# Reading a minibinder interface on thioredoxin

The target is thioredoxin from Bacteroidota: MLLLFSTLNYQKMNLANKIESDQLTMINFHASCCGPCIAMKPHLDQTIANYGEAIHYERVDIDQNPGLAEIFEIRGVPTTMLFKKGQLKWRHSGVLSSQQLTEIVNENL

The starting minibinder has 65 residues: QSLRELSREEIRRIVRRLLEEYPDDPEGQLKAIENGARVIARLKSEEQVRWFKEAAEEELEKLRR

This is the structural model for those sequences.
Amino acid sequence: MLLLFSTLNYQKMNLANKIESDQLTMINFHASCCGPCIAMKPHLDQTIANYGEAIHYERVDIDQNPGLAEIFEIRGVPTTMLFKKGQLKWRHSGVLSSQQLTEIVNENL
Amino acid sequence: QSLRELSREEIRRIVRRLLEEYPDDPEGQLKAIENGARVIARLKSEEQVRWFKEAAEEELEKLRR
């Protein structure tokens, strides 16, 4: 029980490291009872698979991370953000297709 | 795509929420504050970073009584 709690908590605490990375980081903010988030997930998976290790990817549940959601000013889900070298490169609220995701990732690599 | 400036009270609330995610877990609380400070430093002004650090010190002290 304690090790599982600690492991889950620390996985969510890695976000700052990825945001500061020289590699592009995609962050998807979601909630478990969010129909549009569910609809977007296959597009995210498809896009992530195409880039492999070329990008960092993090998926953040806003109900489990209300403090982080507030820092990022998340007002609705799904919300997608791109960071590189600690700088916000792009942000969008709403569902995105794999084609749309690919276009914005390529523009910011 | 710029983020709005947070008020000092909003920042204090964020600190409390970050700490409440790790009840009775001092190591988790310190890591949450460190990660939060690093995120704030990339998205917000130096003044808001100072407010975050001040609030974190105050709220951690309350928890250690």
């Amino acid at each position: 029980m304690l090790l599982l709690f600690s492991t889950l908590n620390y996985q969510k605490m890695n976000l700052a490291n990825k945001i500061e990375s020289d590699q592009l980081t995609m962050i998807n903010f979601h909630a478990s009872c969010c129909g549009p988030c569910i609809a977007m997930k296959p597009h995210l998976d498809q896009t992530i698979a195409n880039y492999g290790e070329a990008i960092h990817y993090e998926r953040v549940d806003i109900d489990q991370n209300p403090g982080l959601a507030e820092i990022f000013e998340i007002r609705g889900v799904p919300t997608t953000m791109l960071f590189k070298k600690g700088q916000l490169k792009w942000r969008h609220s709403g569902v995105l297709s794999s084609q749309q995701l690919t276009e914005i990732v390529n523009e910011n690599l | 795509q710029s983020l709005r400036e947070l008020s000092r009270e909003e920042i204090r609330r964020i600190v409390r929420r970050l700490l409440e995610e790790y009840p009775d877990d001092p190591e988790g609380q310190l890591k949450a504050i460190e990660n939060g400070a690093r995120v704030i430093a990339r998205l917000k002004s130096e003044e808001q970073v100072r407010w975050f650090k001040e609030a974190a010190e105050e709220e951690l002290e309350k928890l250690r009584r």

The site spans the target's helical stretches around Lys12 to Glu20 and Pro66 to Phe72, the adjoining loops, and the strand residues Met81, Phe83 and Leu88. All structures and binding effects here are computed, and would need experiments to confirm them.

Each trial mutates the baseline, the best binder so far, and its mutations carry forward only if the design improves. The first baseline is the starting design, which cannot be placed reliably on the target.

## Trial 1

Do L43P and K44F weaken or strengthen binding to the target?

Prediction: They weaken it. Proline may disturb the end of the binder's second helix, while phenylalanine removes a charge from the following loop. Neither design has a dependable pose, so contacts cannot explain the result.

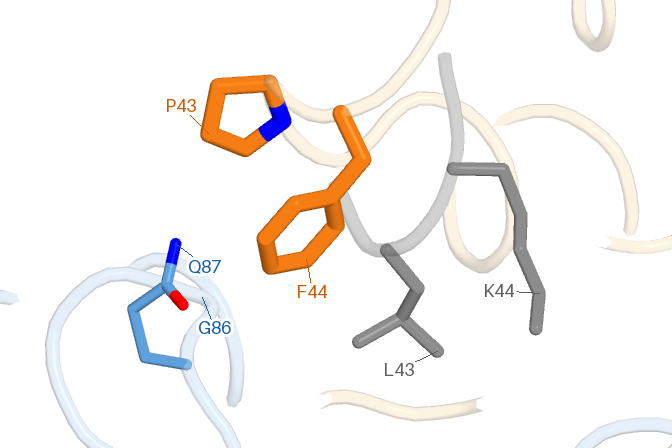
L43P and K44F near target Gly86 and Gln87, with the old binder overlaid on the new pose, old side chains gray, new ones orange and target residues blue. Throughout, dashed lines are the polar contacts of just the one model drawn; the description keeps to bonds found in a majority of the models.

## Trial 2

How do L3F and Y22H change binding?

Prediction: They boost it, and both enter the baseline. The binder now has a defined pose, with its loop residue Phe3 against target Phe72, Glu73, Met81, Phe83 and Leu88. Binder His22, in another loop, finds no consistent partner. An aromatic ring on this largely hydrophobic patch is the likelier explanation, although neither mutation is tested alone.

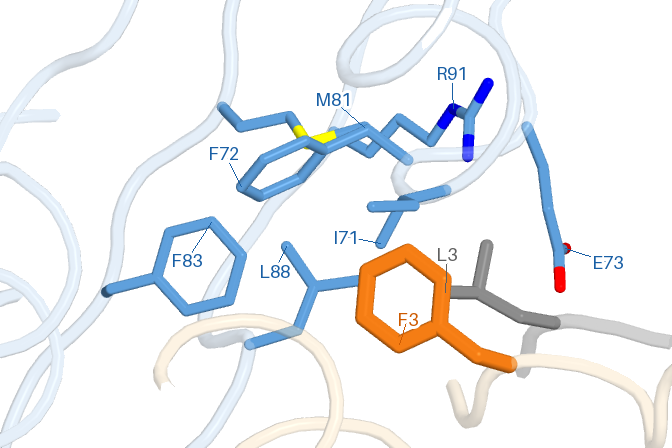
L3F beside target Phe72, Met81, Phe83 and Leu88.

## Trial 3

How would binding shift if the binder took on R4D and R42K?

Prediction: It would likely weaken. In the baseline, loop residue Arg4 makes a backbone hydrogen bond to target Glu73, and Arg42 on the second helix forms a salt bridge with target Glu20. The mutant's placement is uncertain. Aspartate may repel Glu73, and lysine may not reproduce arginine's reach.

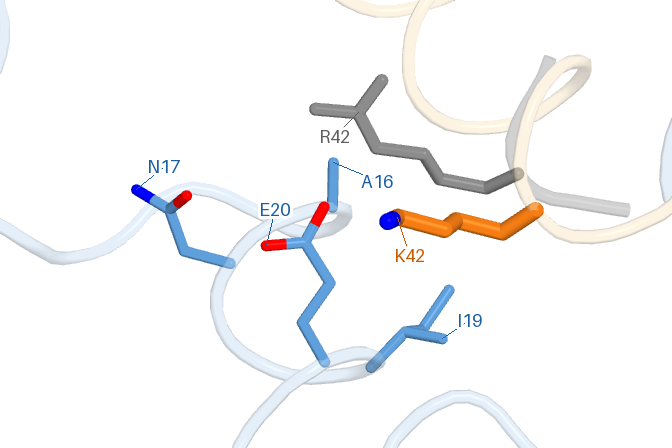
R42K near target Ala16, Ile19 and Glu20.

## Trial 4

Would F3Y and R38L compromise the binder's hold on the target?

Prediction: Yes, probably severely. Tyrosine adds a hydroxyl to the binder ring lying on the hydrophobic patch, while leucine replaces a second-helix arginine that touches target Ala16. No reliable pose remains. Burying a hydroxyl without a partner could be costly, but either mutation may be responsible.

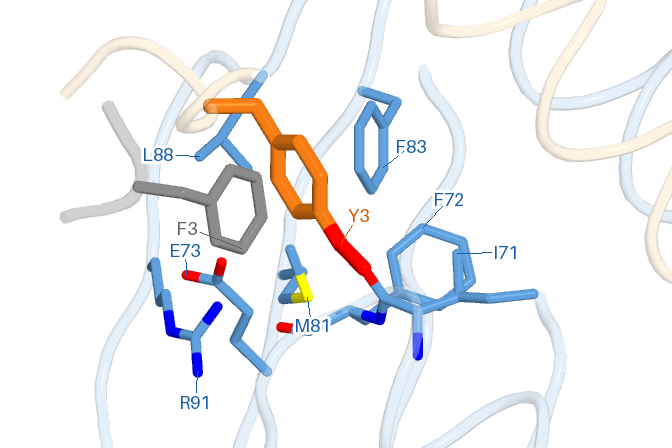
F3Y near target Phe72, Met81 and Phe83.

## Trial 5

Is binding stronger or weaker with R13Y and E21H?

Prediction: Weaker. On the baseline's first helix, Arg13 pairs with target Glu70, while Glu21 lies against target Asn65 and Pro66 and hydrogen-bonds to the backbone of Gly67. The mutant has no clear placement, which suggests that one or both charged side chains help position this helix.

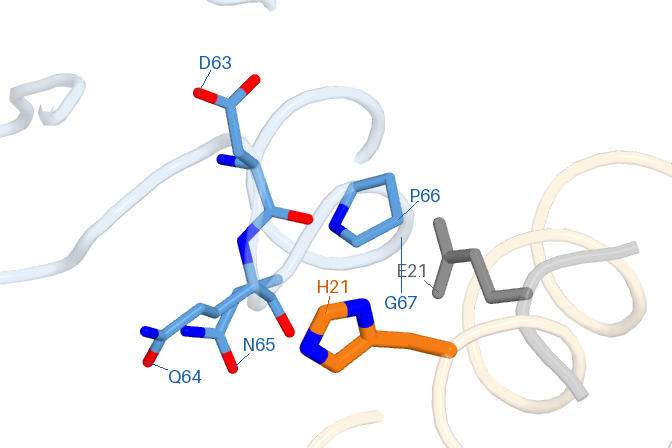
E21H beside the target stretch from Asp63 to Gly67.

## Trial 6

What do R17L and R42I do to binding?

Prediction: They boost it greatly, and both carry forward. On the binder's first helix, position 17 trades a salt bridge with target Glu70 for packing against Pro66 and Gly67. Binder position 42 gives up its bridge to target Glu20, and the isoleucine nestles among Ala16, Ile19, Glu20 and Gly86. Binder Val39 loses contact with target Ala16.

Exposed salt bridges compete with water and often contribute little, so fitted nonpolar side chains plausibly gain more than the charges provided.

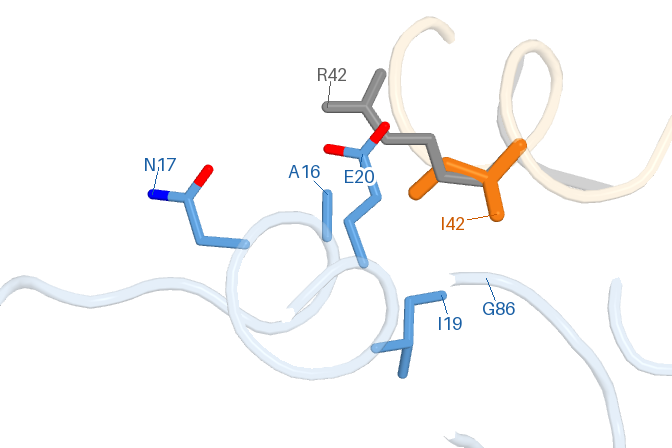
R42I among target Ala16, Ile19, Glu20 and Gly86.

## Trial 7

How would binding respond to L17K and I42V?

Prediction: It would likely weaken. Binder Lys17 restores the salt bridge to target Glu70 but loses Gly67. Binder Val42, one carbon smaller than isoleucine, keeps target Ile19 and Glu20 but no longer reaches Ala16 or Gly86. Neighbouring contacts also rearrange, and the recovered charge pair apparently cannot repay the lost packing.

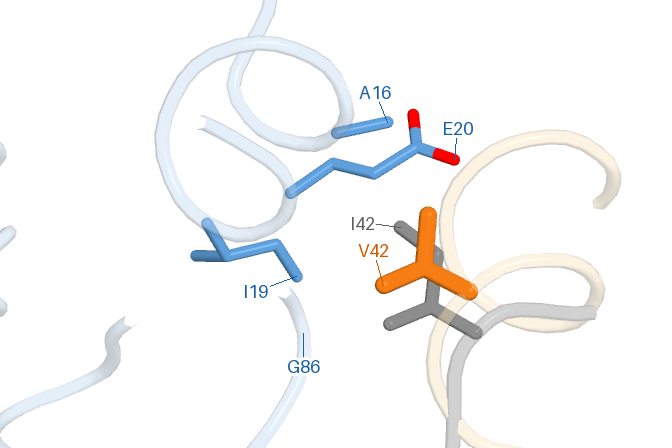
I42V with target Ala16, Ile19, Glu20 and Gly86.

## Trial 8

Would F3Y and V39I loosen the binder's hold?

Prediction: Yes, likely so. Binder Tyr3 keeps target Glu73 and Leu88 but loses Phe72, Met81 and Phe83. On the binder's second helix, Ile39 retains target Phe72 and adds Leu15 and Ala16. The decline despite this extra packing suggests that the hydrophobic patch tolerates a hydroxyl poorly.

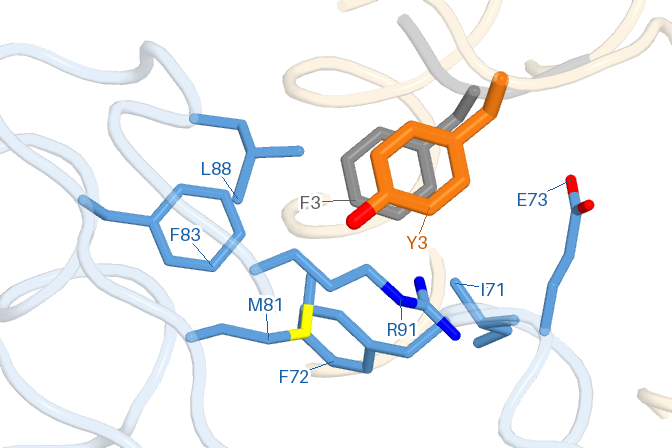
F3Y beside target Phe72, Glu73, Met81, Phe83 and Leu88.

## Trial 9

Do I40V and I42Y strengthen or weaken binding?

Prediction: They weaken it sharply. Binder position 40, on the second helix, touches target Ile71 either way. Binder Tyr42 gains a hydrogen bond to target Glu20 but leaves Ala16 and Ile19. A long, flat ring seems to fit less well than branched isoleucine, though the smaller Val40 may also contribute.

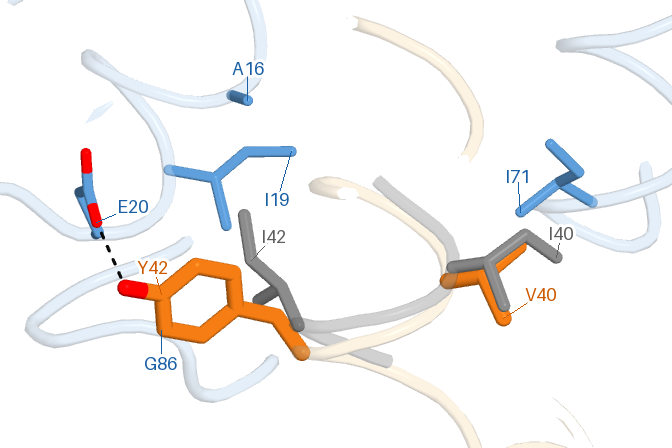
I42Y and I40V with target Ala16, Ile19, Glu20 and Ile71.

## Trial 10

Briefly, how do R38Y and V39T affect binding?

Prediction: They erode it. In this baseline, Arg38 hydrogen-bonds to target Asn14 and Asn17, touches Ala16 and forms a salt bridge with Glu20. Tyrosine exchanges that network for contact with target Met13. Binder Thr39 keeps target Phe72 and adds Ile71, but brings a hydroxyl to nonpolar neighbours. Either change could be costly.

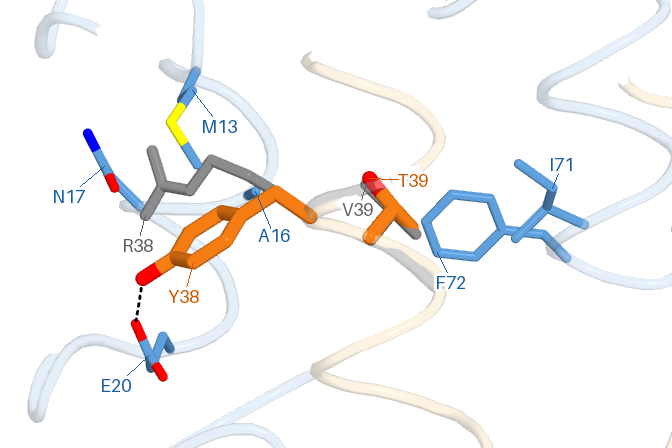
R38Y and V39T near target Met13, Glu20 and Phe72, with the old binder overlaid on the new pose.

## Trial 11

How would binding shift with F3E and L18N?

Prediction: It would probably fall a long way. Binder Glu3 makes no lasting contact, as might be expected of a charge facing a hydrophobic patch. On the first helix, binder position 18 swaps packing against target Gly67 for a hydrogen bond to Lys12. Further polar contacts with target Asn9 and Lys12 do not appear to compensate.

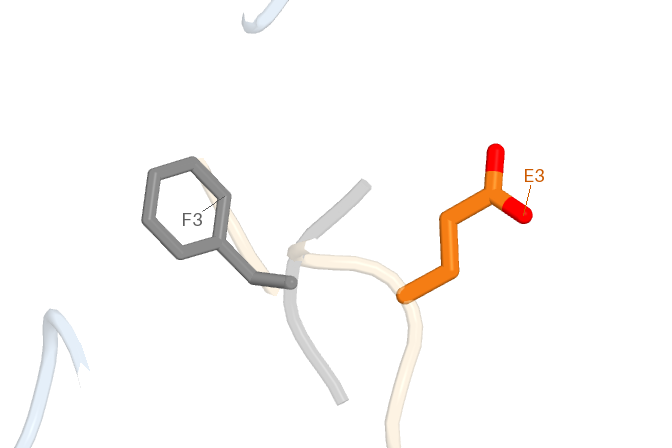
F3E, with the old binder overlaid on the new pose and no target residue near enough to draw.

## Trial 12

Would R4D and I42W compromise the binder's grip?

Prediction: Yes, likely by a wide margin. Binder Asp4 keeps the backbone hydrogen bond to target Glu73 and turns a repulsion from Arg75 into a salt bridge, but now sits near the like charge of Glu73. Binder Trp42 loses target Ala16 and Ile19, just as tyrosine does, again suggesting that large rings fit poorly.

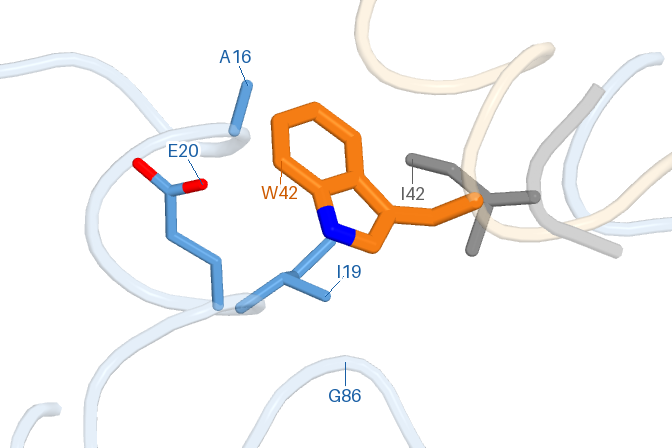
I42W near target Ala16, Ile19, Glu20 and Gly86.

## Trial 13

Do R38L and I40M weaken or strengthen binding?

Prediction: They weaken it greatly. Binder Leu38 abandons arginine's polar network for target Leu15, Ile19, Leu68 and Phe72, while binder position 40 moves from target Ile71 to Leu8. The whole pose shifts, separating binder Leu17 from target Pro66 and binder Val39 from target Phe72. The new hydrophobic contacts seem to come at the expense of the overall fit.

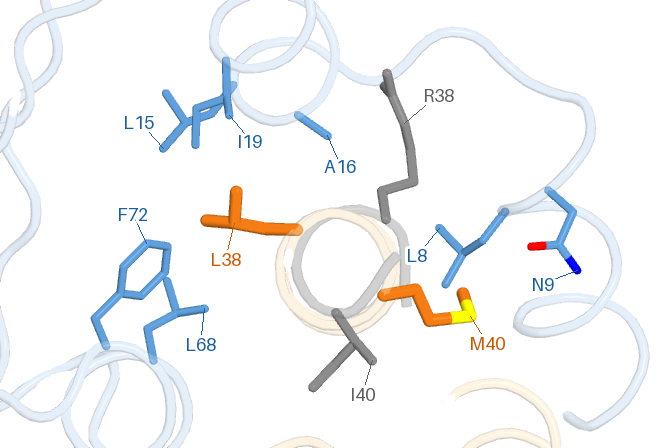
R38L and I40M near target Leu8, Leu15, Leu68 and Phe72, with the old binder overlaid on the new pose.

## Trial 14

In short, how do S2Q and N35A change binding?

Prediction: They boost it, and both join the baseline. On the binder's second helix, Asn35 only grazes target Asn14, whereas Ala35 sits against Tyr10, Lys12 and Met13. Binder loop position 2, previously without a steady partner, just brushes target Gln87 and Leu88.

Elsewhere, target Lys12 gains packing with binder Leu18 and a salt bridge with binder Glu21, and binder His22 hydrogen-bonds to target Tyr10. Small, helix-favoring alanine may let this target segment settle closer, although a role for Gln2 cannot be excluded.

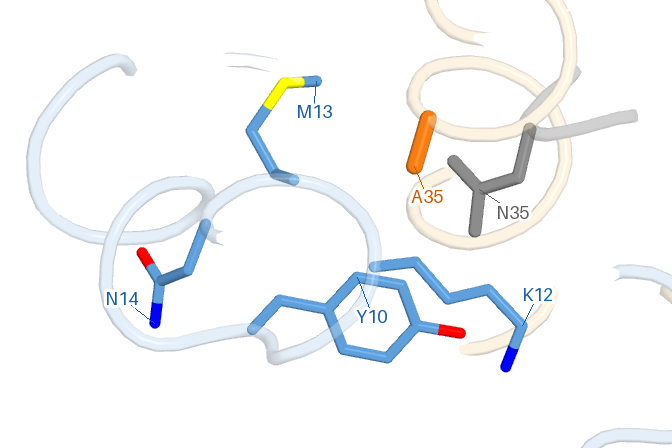
N35A beside target Tyr10, Lys12, Met13 and Asn14.

## Trial 15

What would happen to binding if the binder took on F3N and E21L?

Prediction: It would likely weaken drastically. Small, polar asparagine is ill suited to cover the hydrophobic patch, and leucine's side chain cannot make glutamate's bonds to target Lys12 and the Gly67 backbone. With two probable anchors removed together, the binder has no trustworthy placement.

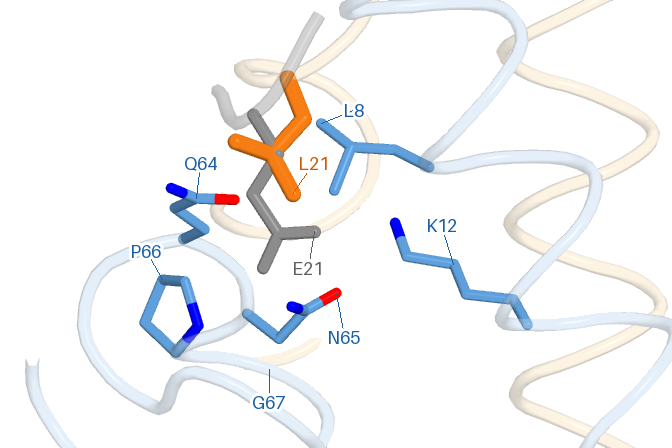
E21L near target Lys12, Asn65, Pro66 and Gly67.

## Trial 16

Would E21H and A35M undermine the binder's hold?

Prediction: Yes, probably. Binder His21 hydrogen-bonds to the backbone of target Gln64, giving up glutamate's contacts, including the Lys12 salt bridge. Binder Met35 lies against target Asn14, Leu15 and Ala16 instead of alanine's partners. Binder Leu18 and His22 also lose target Lys12 and Tyr10, respectively. Added bulk, lost charge or both may undo this cluster.

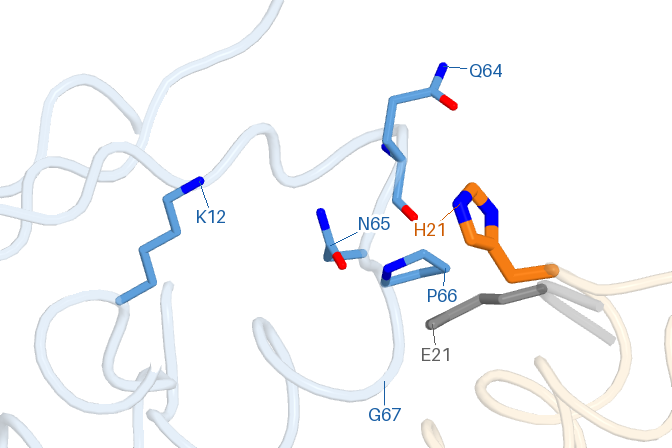
E21H with target Lys12 and Gln64 to Gly67.

## Trial 17

Does binding strengthen or weaken with F3Q and I42K?

Prediction: It weakens substantially. Binder Gln3 only skims the patch that phenylalanine covers. Binder Lys42 forms a salt bridge with target Glu20 but loses Ala16, Ile19 and Gly86, and binder His22 moves from target Tyr10 to Phe5 and Asn9. Polar side chains again seem poor substitutes for fitted hydrophobic ones.

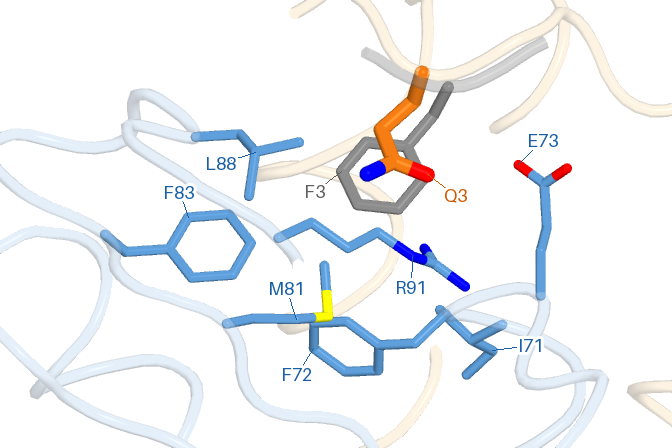
F3Q near target Phe72, Met81, Leu88 and Arg91.

## Trial 18

Put simply, what do L17Q and I42Y do to binding?

Prediction: They erode it. Binder Gln17 retains target Pro66 and Gly67 but loses Glu70, which leucine touches in this baseline. Binder Tyr42 again misses target Ala16 and Ile19, while binder His22 and Ala35 release target Tyr10. The resemblance to trial 9 points toward tyrosine without isolating it.

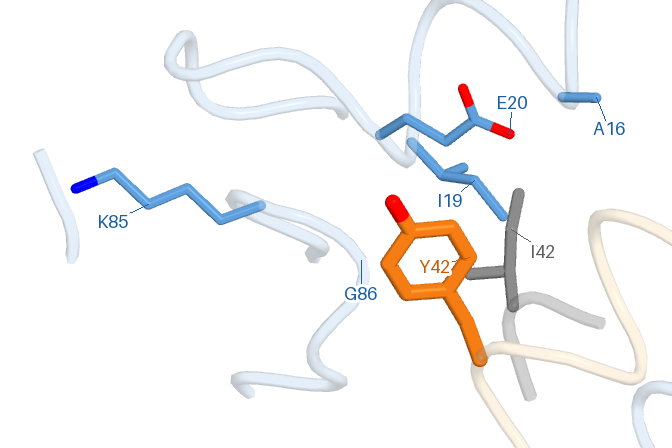
I42Y beside target Ala16, Ile19, Glu20 and Gly86.

## Trial 19

How would binding shift with I14K and H22V?

Prediction: It would likely weaken a great deal. In the baseline, Ile14 on the first helix rests against target Glu70 and Ile71, and His22 both touches and hydrogen-bonds to target Tyr10. Lysine may bury a charge, and valine's side chain cannot hydrogen-bond. These explanations stay tentative because the mutant's pose is unresolved.

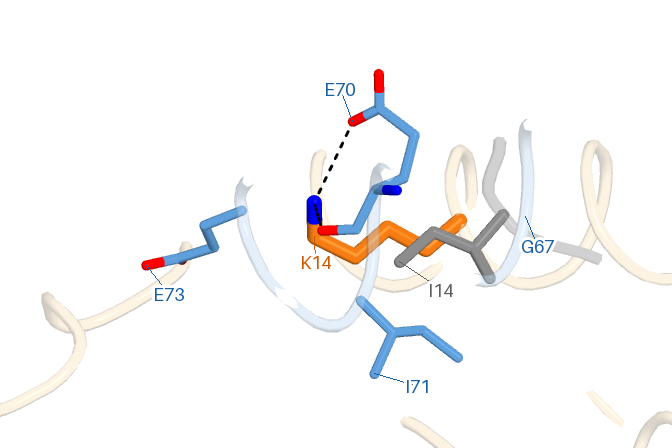
I14K near target Gly67, Glu70, Ile71 and Glu73.

## What this target wants from a binder

The best design carries S2Q, L3F, R17L, Y22H, N35A and R42I. It has a confidently modelled interface and is predicted to bind far better than the start.

Its sequence is: QQFRELSREEIRRIVRLLLEEHPDDPEGQLKAIEAGARVIAILKSEEQVRWFKEAAEEELEKLRR

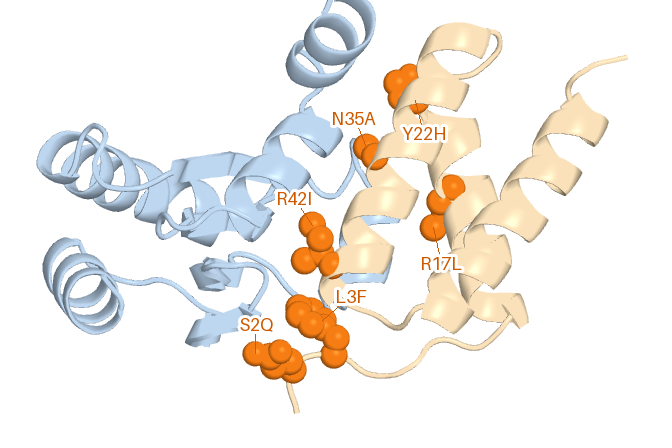
The final complex, with the target pale blue, the binder pale orange and side chains that differ from the start as orange spheres.

Because the mutations come in pairs, preferences at single positions are inferences. The predictions favor binder Phe3 on the target patch of Phe72, Met81, Phe83 and Leu88, and branched binder Ile42 beside target Ala16 and Ile19. They also favor nonpolar binder Leu17 against target Pro66 and Gly67, and small binder Ala35 beside target Tyr10, Lys12 and Met13. Binder Ile14, Val39, Ile40 and Leu43 add hydrophobic packing around target Ile71 and Phe72.

Polar side chains appear most useful where they make several contacts: binder Glu21 with target Lys12 and Gly67, binder Arg38 with target Asn17 and Glu20, and binder His22 with target Tyr10. Binder Arg13 and Lys44 add salt bridges to target Glu70 and Glu73, respectively.

On the binder, the predictions disfavor polar groups at position 3, even tyrosine's hydroxyl, along with large rings or charges at 42, bulk at 35, and replacement of Glu21 or Arg38. At positions 17 and 42, they favor close nonpolar packing over an available salt bridge.